# Designing a minibinder against Cas2

The target is the CRISPR-associated endoribonuclease Cas2 from Deinococci, or possibly one domain of it.

Target sequence: MSDGRLFAVAYDIVRDSRRVKVANALKAYGERTQYSVFECYLSEKELSELTTRMRHLIRAEEDSVRFYQIRPPVGIVGTGRAHEDKDLFVI

Starting binder: HRRRERVTLEELGLSIVVDVPEDVRIYPPNGVATLARGDIRFYVAFDPDKGRFVVLSGDQPDSELSPEQRELRAVAQEIARALSEVLRQ

Folding the sequences together gives this model.
């Protein structure tokens, strides 16, 4: 397995032409799960590269790209943490 | 076929209790809750520009969502409101 962490990458881009470019760049790192959200597995290097790429694609004064680290549904299934209830969250 | 579930965002010190359909799973990492029903995903996350929790892509029109997607989004919106309310207090 790679040393990546899973992120929900959410973007709010004013112009359609820039939004298409942002989405196309994100396709290299993950899959769309919502209209403006991708799930991407990113190493620290890939996160840095993707962040730099996003800064070149957006207009910071009106666009945003936000990275939220999330827990994968499968990767959290460990002994003692799940309390045997799949509807429970870690804490 | 609904349960009460505690959603806790530990690093933020926020905790709420919500009623959710039994087939919905919630995965609360730091500052984000992922709601899943089969392959359907919605995310509740803090929006620093708005200063509150929101549902990511939560403004997609109802006409573009299935009834199952609309129900999952509604649960996510309830969680976002509840987390935002507790955050204000």
């Amino acid at each position: 397995m790679s040393d990546g962490r899973l992120f929900a990458v959410a973007y709010d881009i004013v112009r359609d032409s820039r939004r298409v470019k942002v989405a196309n760049a994100l396709k290299a790192y993950g899959e769309r799960t919502q209209y403006s959200v991708f799930e991407c597995y990113l190493s620290e290097k890939e996160l840095s590269e993707l962040t730099t790429r996003m800064r070149h694609l957006i207009r910071a004064e009106e666009d945003s790209v936000r990275f939220y680290q999330i827990r994968p549904p499968v990767g959290i299934v460990g002994t003692g943490r799940a309390h045997e209830d799949k509807d429970l969250f870690v804490i | 076929h609904r349960r009460r579930e505690r959603v806790t965002l530990e690093e933020l010190g926020l905790s709420i209790v919500v009623d959710v359909p039994e087939d919905v799973r919630i995965y609360p990492p730091n500052g984000v809750a992922t709601l899943a029903r089969g392959d359907i995903r919605f995310y509740v996350a803090f929006d620093p520009d708005k200063g509150r929790f929101v549902v990511l892509s939560g403004d997609q029109p109802d006409s573009e969502l299935s009834p199952e997607q609309r129900e999952l989004r509604a649960v996510a919106q309830e969680i976002a409101r509840a987390l935002s309310e507790v955050l204000r207090q």

Every structure here is computed, and every binding outcome is inferred from those structures rather than measured.

## The binder's third and fifth strands

What happens with R6H and Y43W together? Binder R6 makes no regular target contact, while Y43, in strand 5, lies against target A8, T33, V37 and E39 and hydrogen-bonds to T33 and E39.

Prediction: The pair impairs binding. No reliable complex emerges, and the starting design stays. Tryptophan is bulkier than tyrosine and lacks its hydroxyl, so it may fit this partly polar site poorly, though R6H could also contribute.

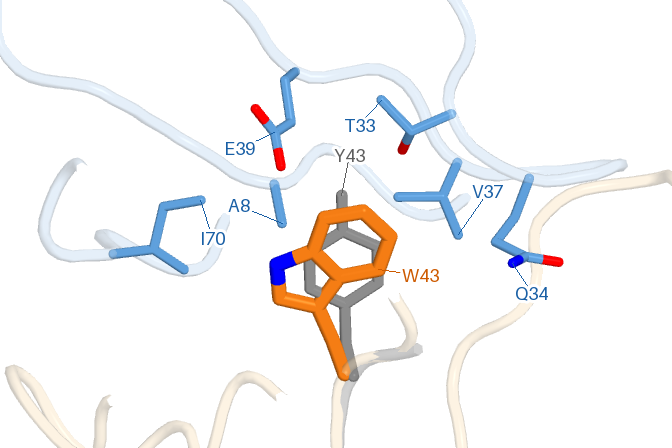
Y43W near target A8, T33, V37 and E39, with the old side chain gray, the new one orange and target residues blue. Dashes in these pictures mark polar contacts in a single prediction; a bond that most other predictions lack is treated as absent in the text.

How does the binder fare with Y27E and F42Q? Its Y27, in strand 3, rests on target P73, and its F42, in strand 5, on target Q34.

Prediction: This variant binds better and becomes the best design so far. E27 just reaches target R71, Q42 grazes Q34, and binder R41 gains a salt bridge to target E39. Polar side chains may suit these polar neighbors better than aromatic rings do, but neither change is tested alone.

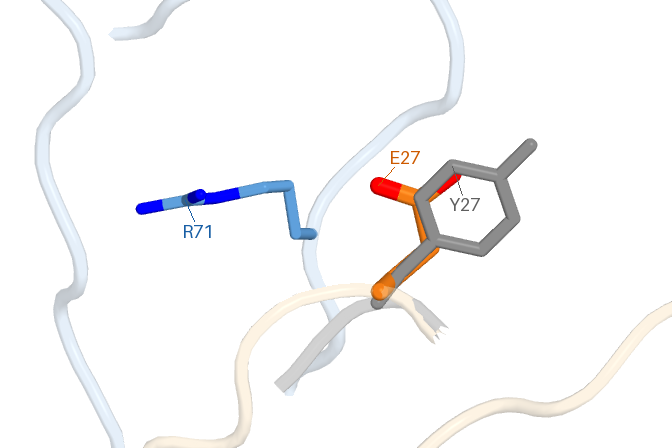
Y27E beside target R71.

Does R25Q matter, given that binder R25, in strand 3, has no consistent contact with Cas2?

Prediction: Binding is essentially unchanged, and R25 is kept. Glutamine also stays clear of the target, which probably explains why losing the charge matters so little.

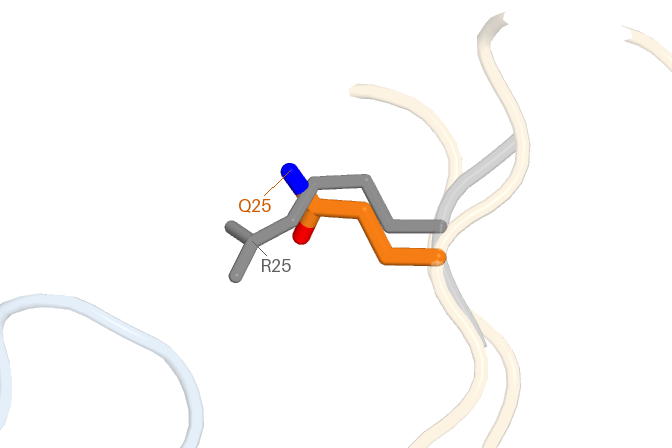
R25Q, with no target residue close enough to draw.

What does A45I do in strand 5, where the binder's alanine sits against target Y68?

Prediction: The calculation strongly disfavors it. The variant has no dependable bound structure and is dropped. Alanine's methyl group probably fills the available room, leaving none for a branched isoleucine.

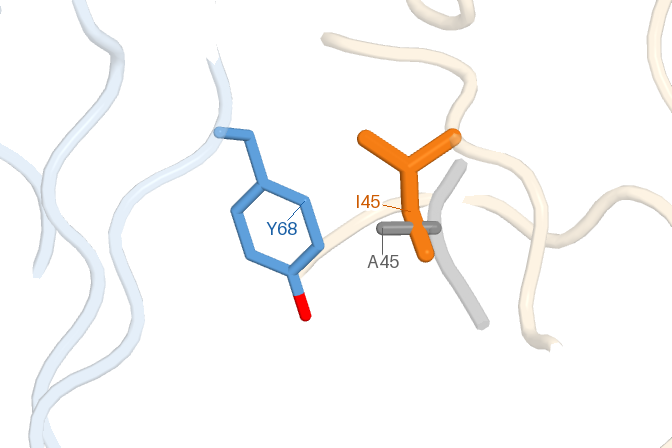
A45I next to target Y68.

What about E27Q, G31W and A45P combined? Binder E27 brushes target R71, G31 is a loop residue without a regular partner, and A45 meets target Y68.

Prediction: Binding is much worse, so none of these is kept. The calculation cannot place the binder with confidence. Proline removes a backbone NH from a strand, tryptophan replaces a flexible glycine, and glutamine removes a charge near R71; any of these could be responsible.

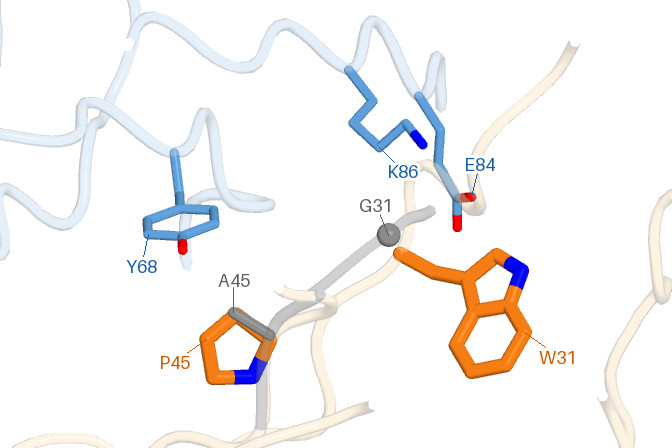
G31W and A45P with target Y68, E84 and K86.

## The end of strand 3 and the binder's loops

What follows from P29A? Binder P29 closes strand 3 and, in the best design so far, has no lasting target contact.

Prediction: The change improves binding and is carried forward. The binder shifts so that A29 lies against target R71, E27 settles on R71 and P72, and N30 hydrogen-bonds to the backbone of target Q69. Replacing the rigid ring with a small side chain may let this segment sit closer to Cas2.

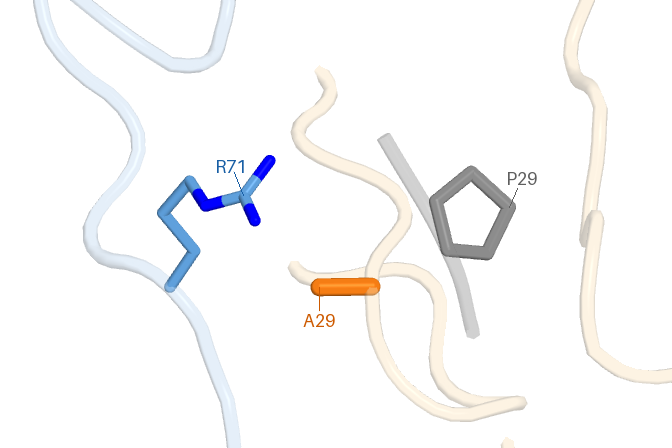
P29A beside target R71.

How do R25Q, N30Y and S57G perform together? Binder R25 now skims target P73, V74 and G75, and N30 touches Q69 and bonds to its backbone. Binder S57, in a loop, contacts target Q34 and hydrogen-bonds to S36, including its backbone.

Prediction: The variant binds about as well as the best design so far, which stays. Q25 remains peripheral. Y30 trades the hydrogen bond for contact with target Q69 and I70, while G57 loses serine's bonds and only grazes target Y35, S36 and V37. A gain at one loop might be canceling a loss at the other.

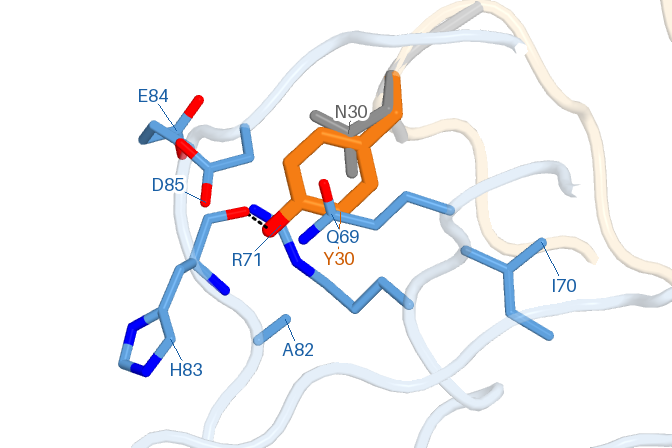
N30Y near target Q69, I70 and R71.

What is the effect of E5N, E10D and L56I? Binder E5 and E10 have no regular target partners, while the loop residue L56 lies against target A10 and Y68.

Prediction: These changes greatly impair binding and are discarded. N5 and D10 stay off the interface, and I56 keeps Y68 but loses A10. Binder P48 also loses target R66, and S57 no longer rests against Q34. Isoleucine branches nearer the backbone and may unsettle the loop, though the distant changes could affect the binder's fold.

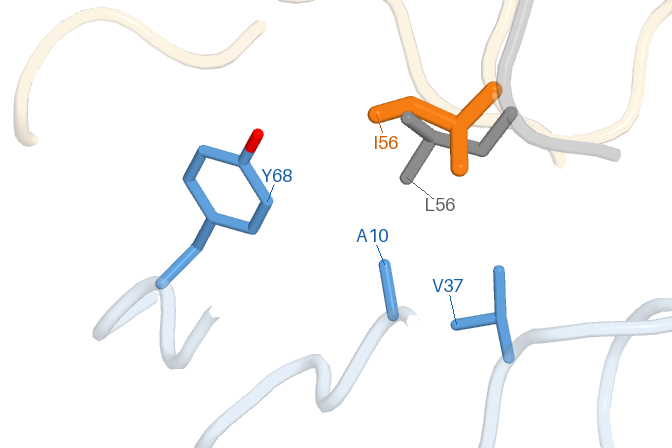
L56I among target A10, V37 and Y68.

Does R25Q alone make a difference now that binder R25 lightly touches target P73, V74 and G75?

Prediction: Binding again stays about the same, and R25 remains. Q25 still brushes P73 and V74, so this rim position seems to accept either side chain.

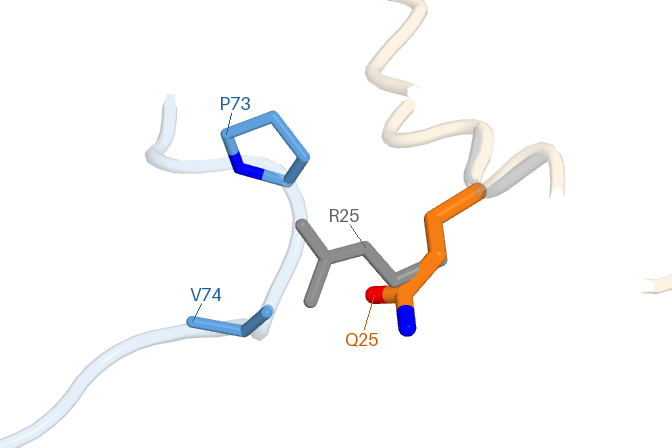
R25Q near target P73 and V74.

## Around target R71

What does A29E do, where the binder's alanine rests against target R71?

Prediction: The variant binds worse, and alanine stays. E29 forms a salt bridge with R71 and also reaches target I70, but binder E27 loses P72 and P48 loses R66. The longer side chain may disturb the surrounding fit by more than the charge pair repays.

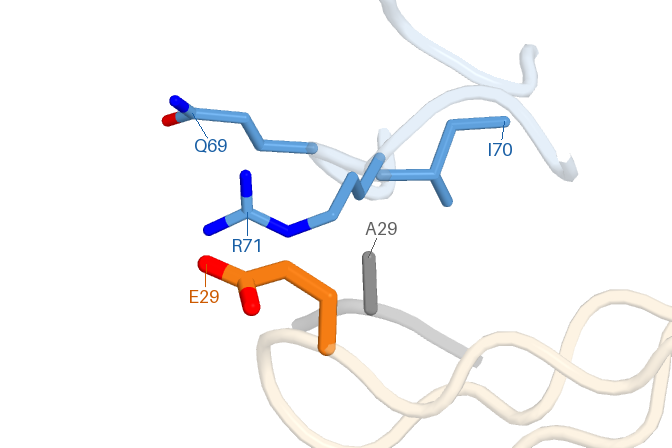
A29E with target Q69, I70 and R71.

And how does A29I fare at the same spot against target R71?

Prediction: The calculation disfavors this change too, so it is set aside. I29 contacts target I70 and R71, while binder N30 no longer nestles against Q69. With proline, glutamate and isoleucine all behind alanine, small size looks like the requirement here.

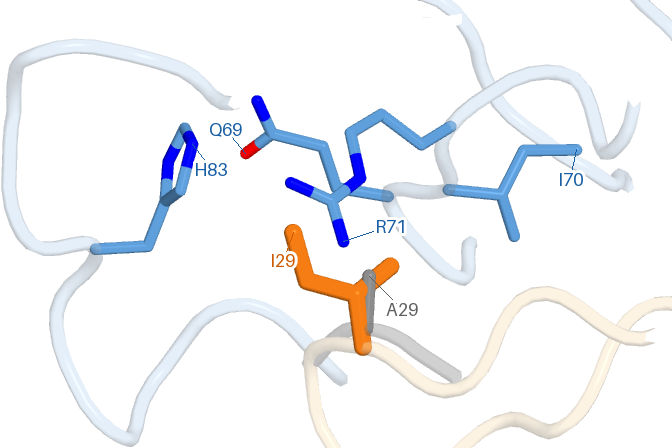
A29I with target Q69, I70, R71 and H83.

What if A29D is paired with R41T? Binder A29 touches target R71. R41, in strand 5, lies against target T33 and P73, makes a backbone hydrogen bond to Q34 and forms a salt bridge with E39.

Prediction: Binding is far worse, and both changes are dropped. No trustworthy complex is found. Threonine cannot replace arginine's reach or charge, and aspartate enlarges a position that seems to prefer alanine, so both are plausible causes.

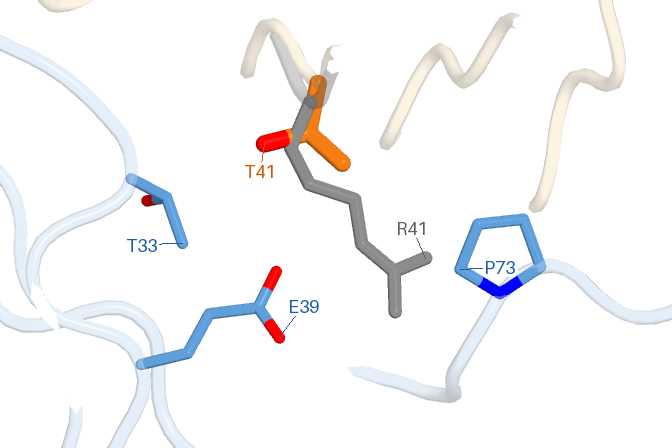
R41T near target T33, E39 and P73.

How do E27Y and S57G work out? Binder E27 now runs along target R71, P72 and P73, with a salt bridge to R71, and S57 touches target Q34 and hydrogen-bonds to S36.

Prediction: Together they impair binding and are not adopted. Y27 touches R71 and P73 and bonds to the P73 backbone, but the salt bridge is gone, as are serine's hydrogen bonds. Binder N30 gains target D87, while T34 and A36 lose P73 and D49 loses its salt bridge to R66. The lost polar pairings probably outweigh the new contacts.

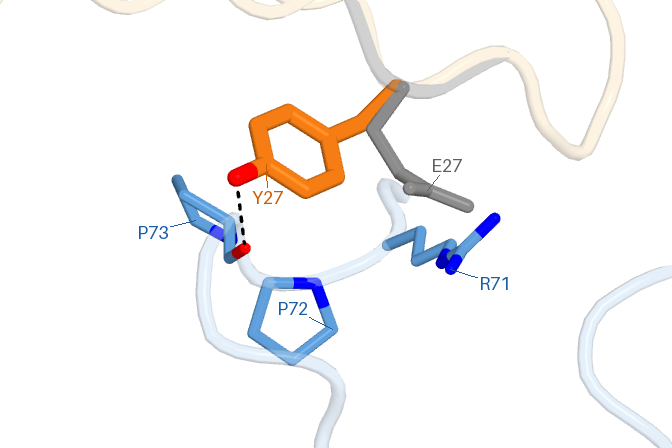
E27Y beside target R71, P72 and P73.

What comes of P28A, N30Y and R88N? Binder P28 grazes target R71, N30 contacts Q69 and bonds to its backbone, and R88, in the helix, has no regular target contact.

Prediction: The calculation favors this variant, which becomes the best design so far. A28 still grazes R71 and N88 stays off the interface. Y30 gives up the hydrogen bond and spreads across target Q69 and I70, and binder P48 loses R66. The broader ring may supply the gain, although removing the proline or changing the helix could also help.

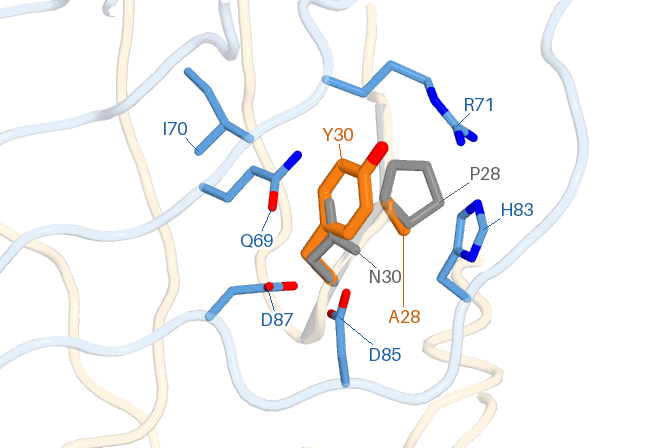
N30Y and P28A near target Q69, I70 and R71.

## Across the face, from target Y35 to P73

What do E27Y, T34V and F46Y do as a group? Binder E27 lies along target R71 to P73 and pairs with the R71 charge, T34 in strand 4 rests on P73, and F46 brushes Y68.

Prediction: The variant binds much worse and is discarded. Y27 retains only P73, V34 contacts target I70 instead of P73, and Y46 makes a backbone hydrogen bond to Y68. Binder L56 gains target V37, but A36 loses P73 and R41 no longer lies against E39. Losing the R71 salt bridge is a plausible contributor, though not an isolated one.

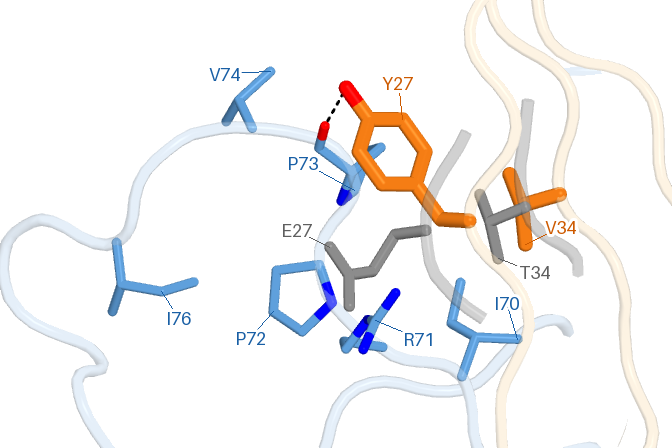
E27Y and T34V with target I70, R71, P72 and P73.

What happens with A45S and Q60E? Binder A45 sits against target Y68, and Q60, in a loop, against target Y35.

Prediction: They severely impair binding, and neither is kept. The bound arrangement becomes too uncertain to read. Serine adds a hydroxyl at an apparently snug, nonpolar contact, and glutamate puts a negative charge beside an aromatic ring; either might be costly.

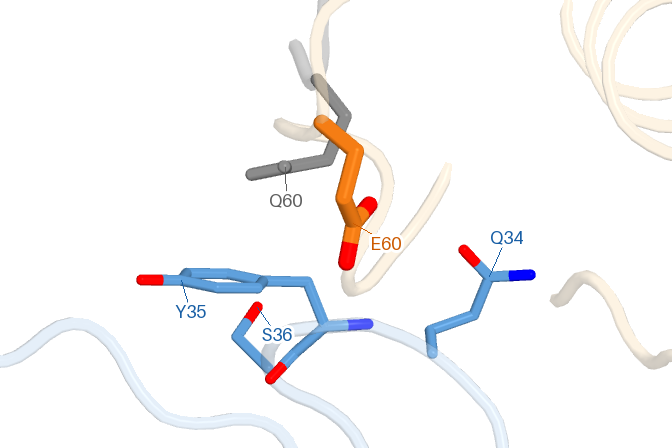
Q60E near target Q34, Y35 and S36.

How does the binder respond to I26L, Y30R and A36D? Its I26 skims target P73, Y30 covers Q69 and I70, and A36, in strand 4, rests on P73.

Prediction: The calculation strongly disfavors the set, so it is dropped. The binder shifts, L26 and D36 lose touch with the target, and R30 contacts Q69 and D87 but not I70. Binder E27, R41 and S57 also stop resting on target P72, T33 and Q34, respectively. Charged residues may be poor partners for nonpolar I70 and P73, though the effects cannot be separated.

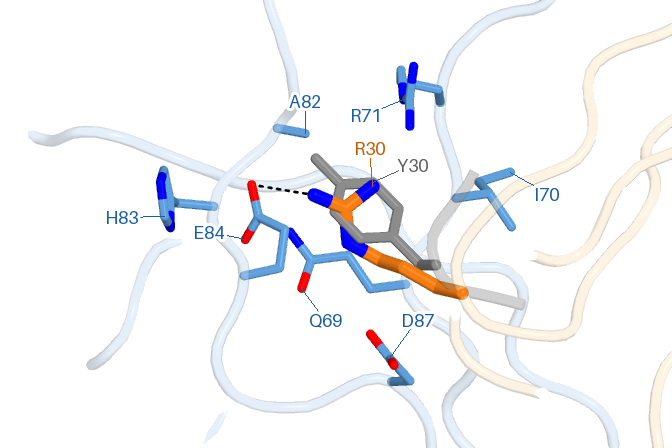
Y30R near target Q69, I70 and R71.

What is the result of Y30N with S57G? Binder Y30 lies across target Q69 and I70, while S57 touches target Q34 and hydrogen-bonds to S36.

Prediction: This variant binds worse, and Y30 and S57 stay. N30 regains the bond to the Q69 backbone but loses I70, G57 only skims target S36 and V37, and binder F46 gains a backbone hydrogen bond to Y68. S57G was part of a neutral variant when Y30 was introduced alongside it, which fits the idea that tyrosine and serine each help, without proving it.

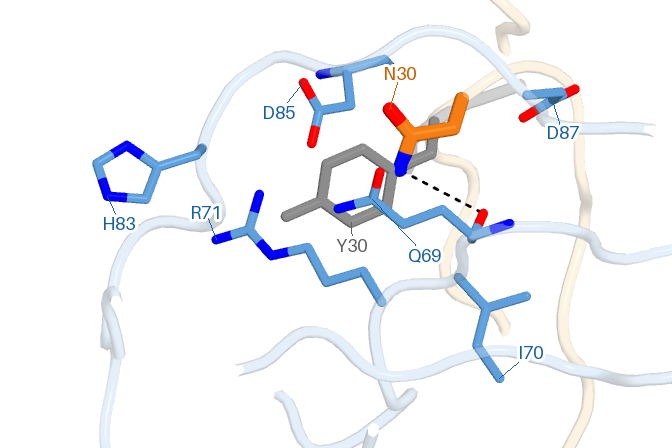
Y30N near target Q69, I70 and R71.

## The whole interface

The best design overall carries Y27E, P28A, P29A, N30Y, F42Q and R88N. It is predicted to bind far better than the start, with a confidently modelled interface.

Final binder: HRRRERVTLEELGLSIVVDVPEDVRIEAAYGVATLARGDIRQYVAFDPDKGRFVVLSGDQPDSELSPEQRELRAVAQEIARALSEVLNQ

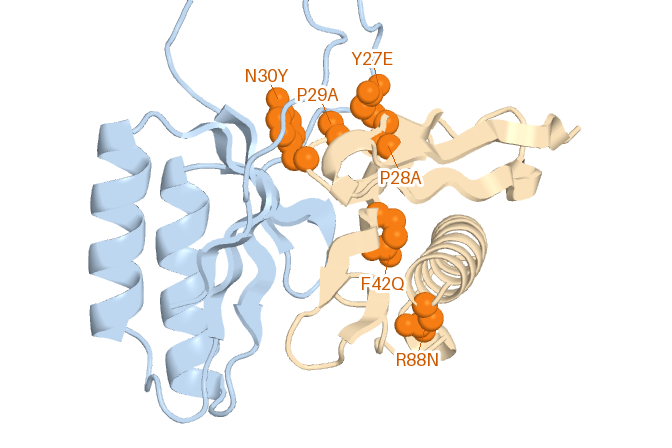
The final complex, with Cas2 pale blue, the binder pale orange and side chains that differ from the start as orange spheres.

The predictions favor a binder that covers the Cas2 strands with closely fitting side chains. Binder Y43 spans target A8, T33, Q34, V37 and E39, offering both a ring and a hydroxyl. Target Y68 meets the nonpolar binder residues V32, A45 and L56. Position 45 appears especially tight: isoleucine alone is strongly disfavored, as are the variants containing proline or serine there.

Along target Q69 to P73, the predictions favor a small alanine at binder position 29, the only improvement traced to a single change. With less certainty, they favor glutamate at 27 to pair with R71, tyrosine at 30 to cover Q69 and I70, and small uncharged residues at 34 and 36 against P73.

Polar contacts complete the modelled interface. Binder R41 pairs with target E39, binder D47 and D49 with target R66, and binder S57 hydrogen-bonds to target S36, while binder Q42 and Q60 rest on target Q34 and Y35. Binder position 25 tolerates arginine or glutamine.

The calculations argue against extra bulk at binder positions 29 and 45, even when, as at 29, it adds a salt bridge. From combined changes, they also suggest avoiding tryptophan at 43, isoleucine at 56, an acid at 36 or 60, and the loss of the charges at 27 and 41.